Editing a nanobody against a clostridial ClpX-type ZB domain-containing protein

Target sequence: MPHCKKCGRPLEPIEIALTKKLINRASTEYMCLTCLSDFFKVSEQLLLDKAEEFRKQGCGLFTSFPQ

Starting nanobody, numbered sequentially rather than by an antibody scheme: QVQLVESGGGLVQAGGSLRLSCAASGSTSGIYSMGWYRQAPGKQREVVATSILFGITNYADSVKGRFTISRDNDKNTVDLQMNNLKPEDTADYYCRAEQFRGRFTSEAYWGQGTQVTVSS

Predicted structure:
Amino acid sequence: MPHCKKCGRPLEPIEIALTKKLINRASTEYMCLTCLSDFFKVSEQLLLDKAEEFRKQGCGLFTSFPQ
Amino acid sequence: QVQLVESGGGLVQAGGSLRLSCAASGSTSGIYSMGWYRQAPGKQREVVATSILFGITNYADSVKGRFTISRDNDKNTVDLQMNNLKPEDTADYYCRAEQFRGRFTSEAYWGQGTQVTVSS
């Protein structure tokens, strides 16, 4: 089970997908939503909204999540 | 190293418009954020607007609806369209960029600034 590189909490698939999309598709280290929010200085909700936009646009990183 | 060069500042009457531009040069791979900050005399520097990857933008409440940030990642430029300017917008405007340094860390770079003066 992957864990957040910064805080160590277990990760949900959407957090892995957001790390890959926003930082590096090939990344093998990931951050949770809170740490991504802190890194990019945007709200967690904005990141979740953006993930939904990516999913609707057909990005494969986001197509297998329950909503 | 990343160098940021601002342009477009000047004197304008209240209600007018200006467009600021900032160009990044040097080792620009990995820049994920570009934005504008301002500092009025005797005040602390404050965020005006930022643009990160994929069209994600944030604005200070005081400029929402009047200012628009736009970014061209191919040219490594960020522009600030400033409409309906007010005397309170008078400040030095600084471009800032953030660049990935790996292991979820980053480095920030600042331009030298461009003065905007809004007369009543």

All structures and binding outcomes here are computed predictions, not measurements.

Problem: How does the binder fare with F104→M in CDR3?

Solution: It is predicted to bind more tightly and becomes the baseline. Methionine keeps the phenylalanine's packing against target K5, T19, I23, E29 and M31, gives up Y30, and adds a backbone hydrogen bond to K6. A flexible chain may let the loop settle better than a rigid ring does.

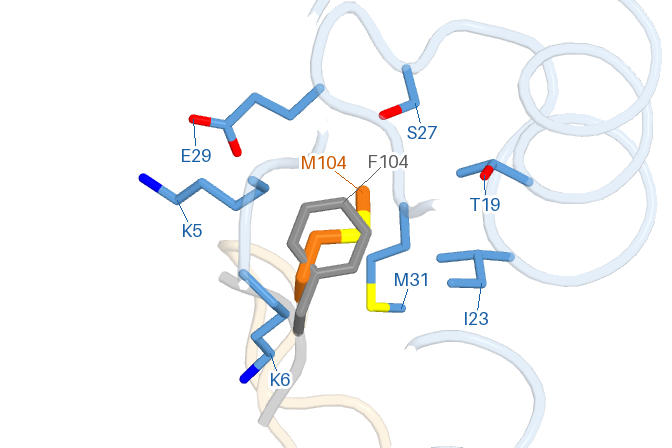
F104→M near target K5, K6 and M31, with the old side chain gray, the new one orange and target residues blue. These views use one predicted model apiece and draw its polar contacts as dashes; a bond that most other predictions lack is treated as absent in the text.

Problem: What follows from Y32→H in CDR1, F54→N in CDR2 and T105→G in CDR3?

Solution: The variant scores far below the baseline, with no reliable placement on the target. Binder Y32 had rested on target F39 and F40, and binder F54 on target K21, L22 and F54. Shrinking both rings may cost nonpolar contact, but the edits cannot be separated.

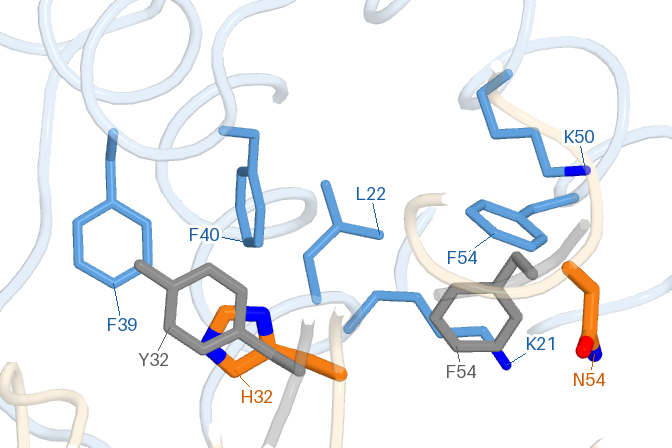
F54→N and Y32→H beside target L22, F39, F40 and F54.

Problem: What about I52→S and N58→D in CDR2, with F100→D in CDR3?

Solution: The calculation strongly disfavors them, and the binding mode is uncertain. Binder I52 had packed against target F40, and binder F100 against I23, F39 and F40. A hydroxyl and a carboxylate are probably poor partners for this greasy patch.

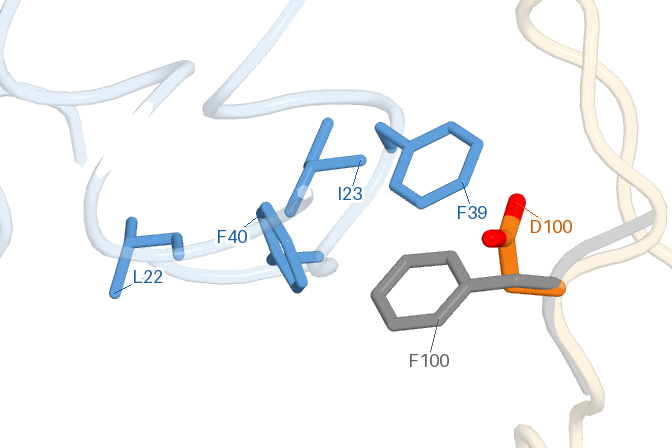
F100→D, overlaid on the earlier pose, near target I23, F39 and F40.

Problem: How do the binder edits F54→N, Q99→E and M104→Y perform together?

Solution: Predicted binding is much weaker, and no dependable pose emerges. Binder Q99 had no stable contact to lose, whereas positions 54 and 104 both supplied packing. Tyrosine may fit poorly where methionine lay, though this round does not isolate it.

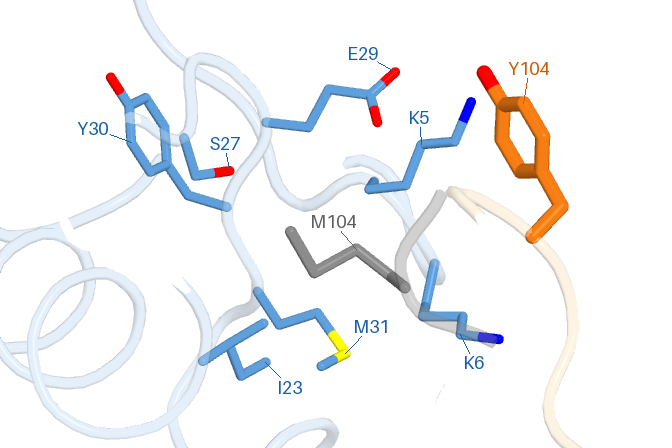
M104→Y, overlaid on the earlier pose, near target K5, K6 and M31.

Problem: What does G55→L do in CDR2?

Solution: It scores far below the baseline. The glycine made no lasting contact and the variant cannot be placed reliably, so contacts offer no explanation. With its present neighbors, the loop may not accommodate a leucine.

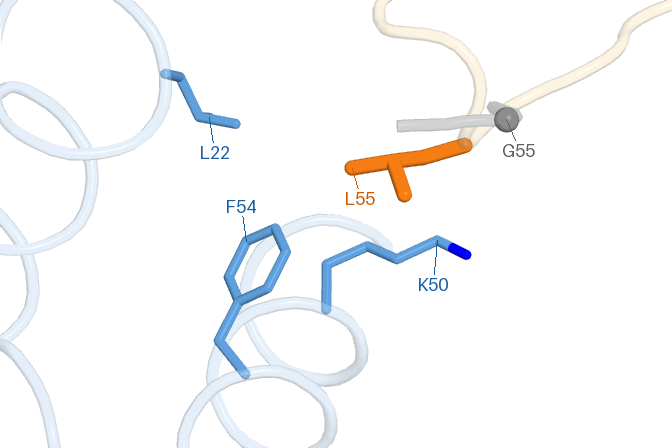
G55→L near target L22, K50 and F54.

Problem: Where do Y32→F, F100→T and R103→S leave the binder?

Solution: They leave it scoring below the baseline, with an unresolved pose. Serine removes a positive charge near target K5, which could help, but threonine is a small substitute for the ring that covered target I23, F39 and F40. That loss may dominate.

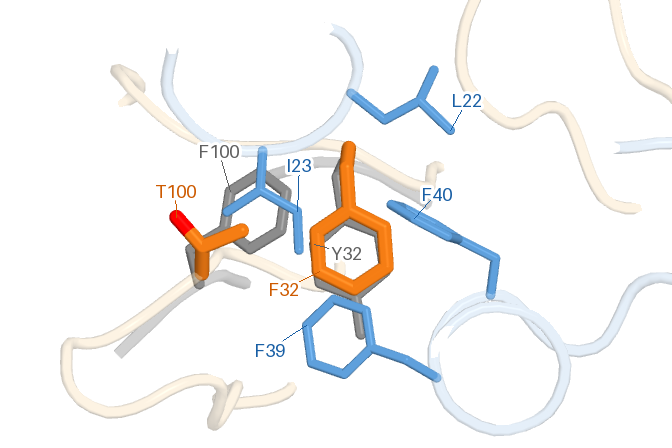
F100→T and Y32→F beside target I23, F39 and F40.

Problem: How does the binder respond to L53→G, F100→L and S106→A?

Solution: It is predicted to bind much more weakly, in no well-defined position. Binder L53 had only grazed target L22, while F100 and S106 both met target F39. Leucine keeps position 100 nonpolar, but may lack the breadth of an aromatic face.

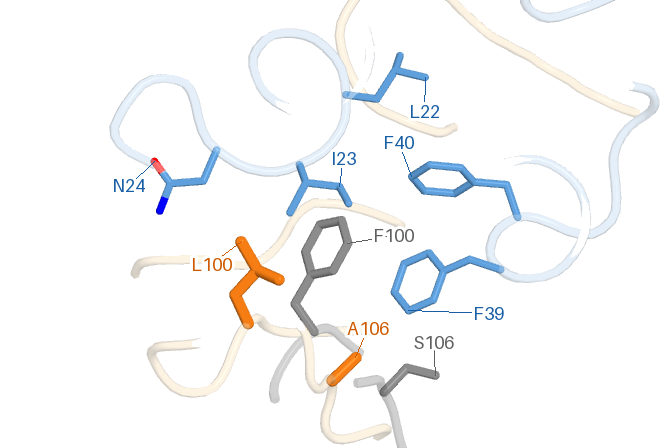
F100→L and S106→A near target I23, F39 and F40.

Problem: What happens with I56→V and N58→F in CDR2, plus M104→Y in CDR3?

Solution: This set is heavily disfavored by the calculation, which finds no trustworthy pose. Valine shortens a side chain that reached target L46 and K50. Tyrosine at binder position 104 has now accompanied two steep drops, suggestive but not conclusive.

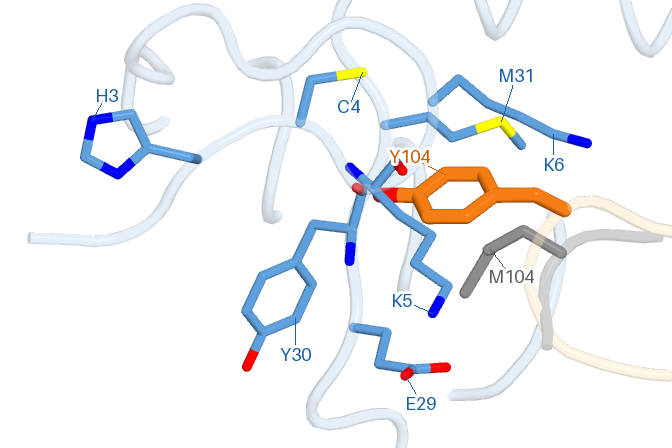
M104→Y, overlaid on the earlier pose, beside target K5, E29, Y30 and M31.

Problem: What is the effect of Y32→M, F100→L and S106→R in the binder?

Solution: The design falls far below the baseline in score, and its placement is unclear. Both rings that lay against target F39 and F40 are gone, and a long, charged arginine replaces the small serine beside F39. Any of these could be responsible.

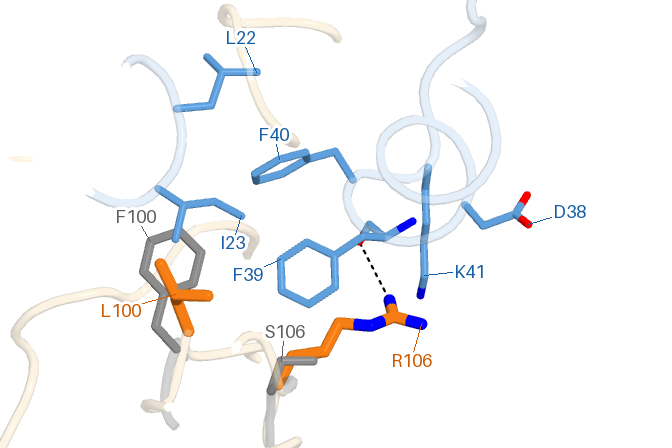
F100→L and S106→R near target F39, F40 and K41.

Problem: How does T105→V fare in CDR3?

Solution: Much weaker binding is predicted, with no credible pose. Threonine only brushed target K6 and F39, so its contacts do not explain the drop. Valine has nearly the same shape, suggesting that the hydroxyl matters, perhaps in supporting the loop.

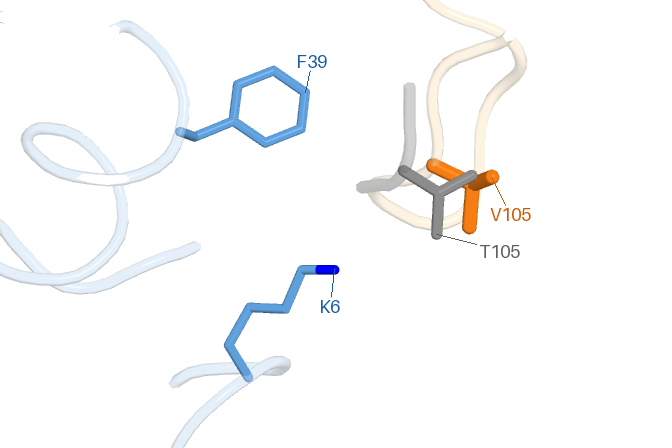
T105→V beside target K6 and F39.

Problem: What comes of the binder edits L53→S, N58→S and E98→F?

Solution: The variant scores about level with the baseline and is not kept. Binder F98 trades a salt bridge with target K41 for packing against it, S58 meets target V42, and Y32 hydrogen-bonds to the backbone of target F39. Meanwhile, binder F54 loses its backbone hydrogen bond to target K50, and binder F100 leaves target F40. Gains and losses seem to cancel.

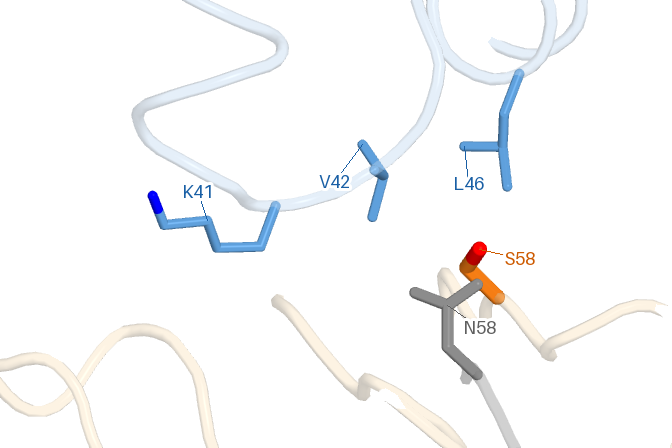
N58→S near target K41, V42 and L46.

Problem: How do F54→Y in CDR2 and R103→E in CDR3 compare with the baseline?

Solution: The calculation favors the pair, and both are carried forward. Tyrosine preserves the old ring's contacts and adds a hydrogen bond to the backbone of target K21. Glutamate removes the like-charge pairing with target K5, packs against I23 and N24, and hydrogen-bonds to N24 and S27, though it lies near the negative E29. Binder M104 shifts from target T19 and I23 toward Y30. Either edit could account for the gain.

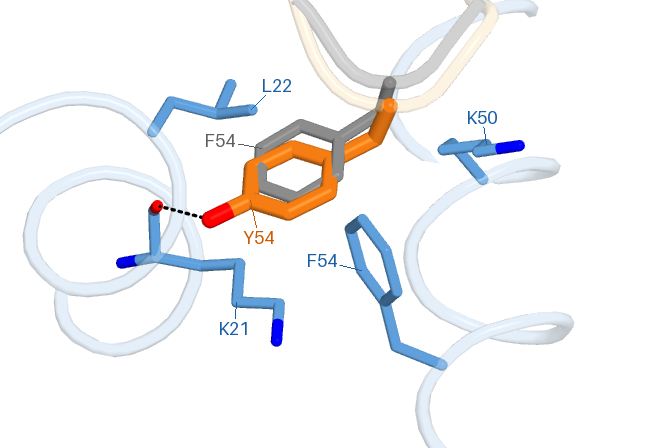
F54→Y beside target K21, L22, K50 and F54.

Problem: What do Y32→H in CDR1, with G55→L and I56→F in CDR2, bring?

Solution: They bring tighter predicted binding and form the new baseline. Binder F56 extends the isoleucine's packing on target L46 and K50 to V42 and L47, while L55 lies against target K50 and F54. Binder H32 keeps target F40 but not F39. Binder I52 gains target V42, L53 gains F40, and Y54 withdraws from K21 and L22.

CDR2 appears to have resettled on the target's nonpolar helical surface. G55→L was strongly disfavored alone, so its effect evidently depends on the surrounding sequence.

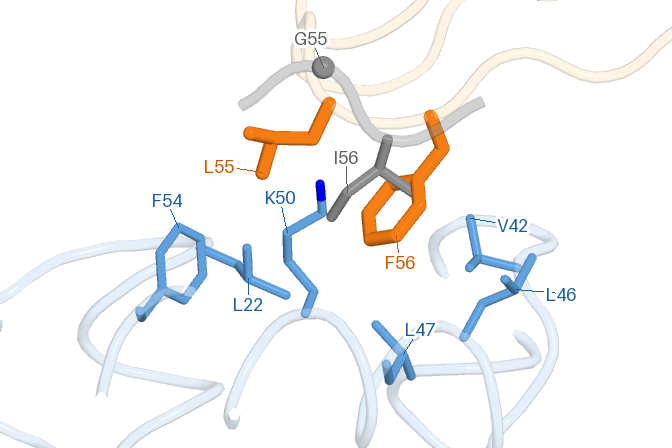
I56→F and G55→L near target V42, L46, L47, K50 and F54.

Problem: What does I52→F do in CDR2?

Solution: It is sharply disfavored by the calculation, leaving the pose in doubt. Isoleucine sat against target F40 and V42, and a phenyl ring is probably too bulky for that space.

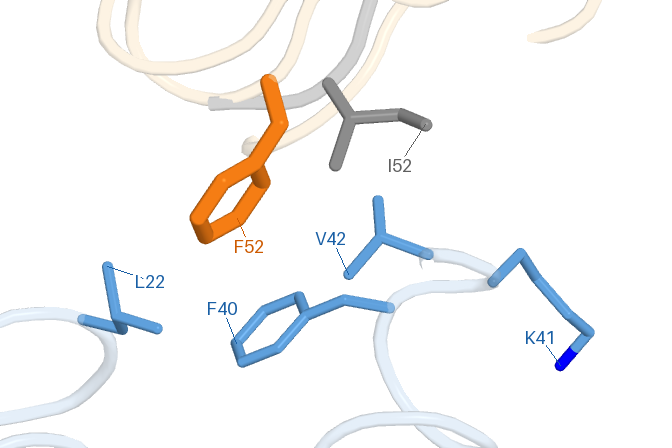
I52→F beside target F40 and V42.

Problem: How does the binder do with L53→V, Q99→E and T105→G?

Solution: It scores far lower, without a convincing pose. Binder L53 had been packing against target L22 and F40, which the shorter valine may not reach. The hydroxyl at binder position 105 also disappears again, so the cause is ambiguous.

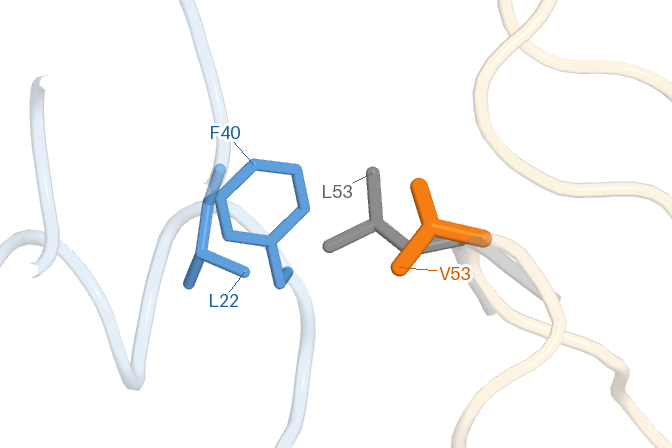
L53→V, overlaid on the earlier pose, near target L22 and F40.

Problem: What results from I52→V and Y54→N in CDR2, with R101→S in CDR3?

Solution: The variant scores above the baseline and replaces it. Valine retains packing on target F40 and V42, and binder L55 gains a backbone hydrogen bond to target K50. Binder positions 54 and 101 make no stable contact before or after, so credit is hard to assign. Asparagine at 54, earlier part of two disfavored sets, may be acceptable now that the ring it replaces has left the interface.

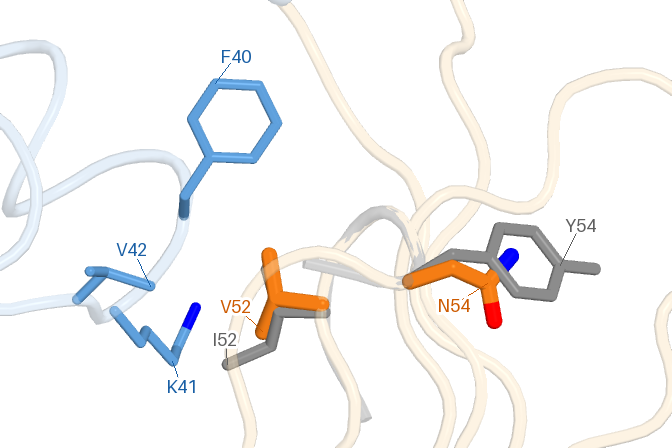
I52→V and Y54→N, with target F40, K41 and V42.

This design is the best overall, with a confidently modelled interface and much tighter predicted binding than the start: QVQLVESGGGLVQAGGSLRLSCAASGSTSGIHSMGWYRQAPGKQREVVATSVLNLFTNYADSVKGRFTISRDNDKNTVDLQMNNLKPEDTADYYCRAEQFSGEMTSEAYWGQGTQVTVSS

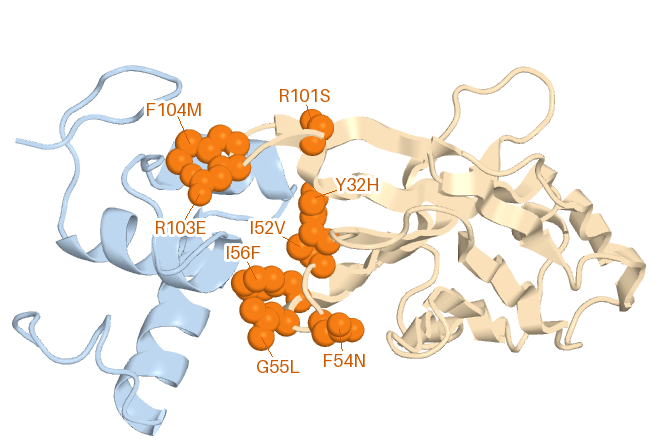
The final complex, with the target pale blue, the binder pale orange and side chains that differ from the start as orange spheres.

The predictions favor a binder that covers the target's nonpolar patch around I23, F39 and F40 with phenylalanine at position 100, flanked by H32 and S106. Every replacement of F100 scored lower, though always alongside other edits. In CDR2, they favor a compact aliphatic residue at 52 against target F40 and V42, leucine at 53, and the L55 and F56 combination on the surface running from target V42 to F54.

In CDR3, they favor flexible methionine at 104 beside target K5 and M31, with its backbone bonded to K6. Glutamate at 103 appears to suit target N24 and S27. Binder E98 pairs with target K41, although that salt bridge seems replaceable.

The calculations argue against a ring at binder position 52, replacing T105 and, less certainly, tyrosine at 104. Edits at 54 and 55 are best judged with their neighbors, since the same residue can appear in both favored and disfavored designs.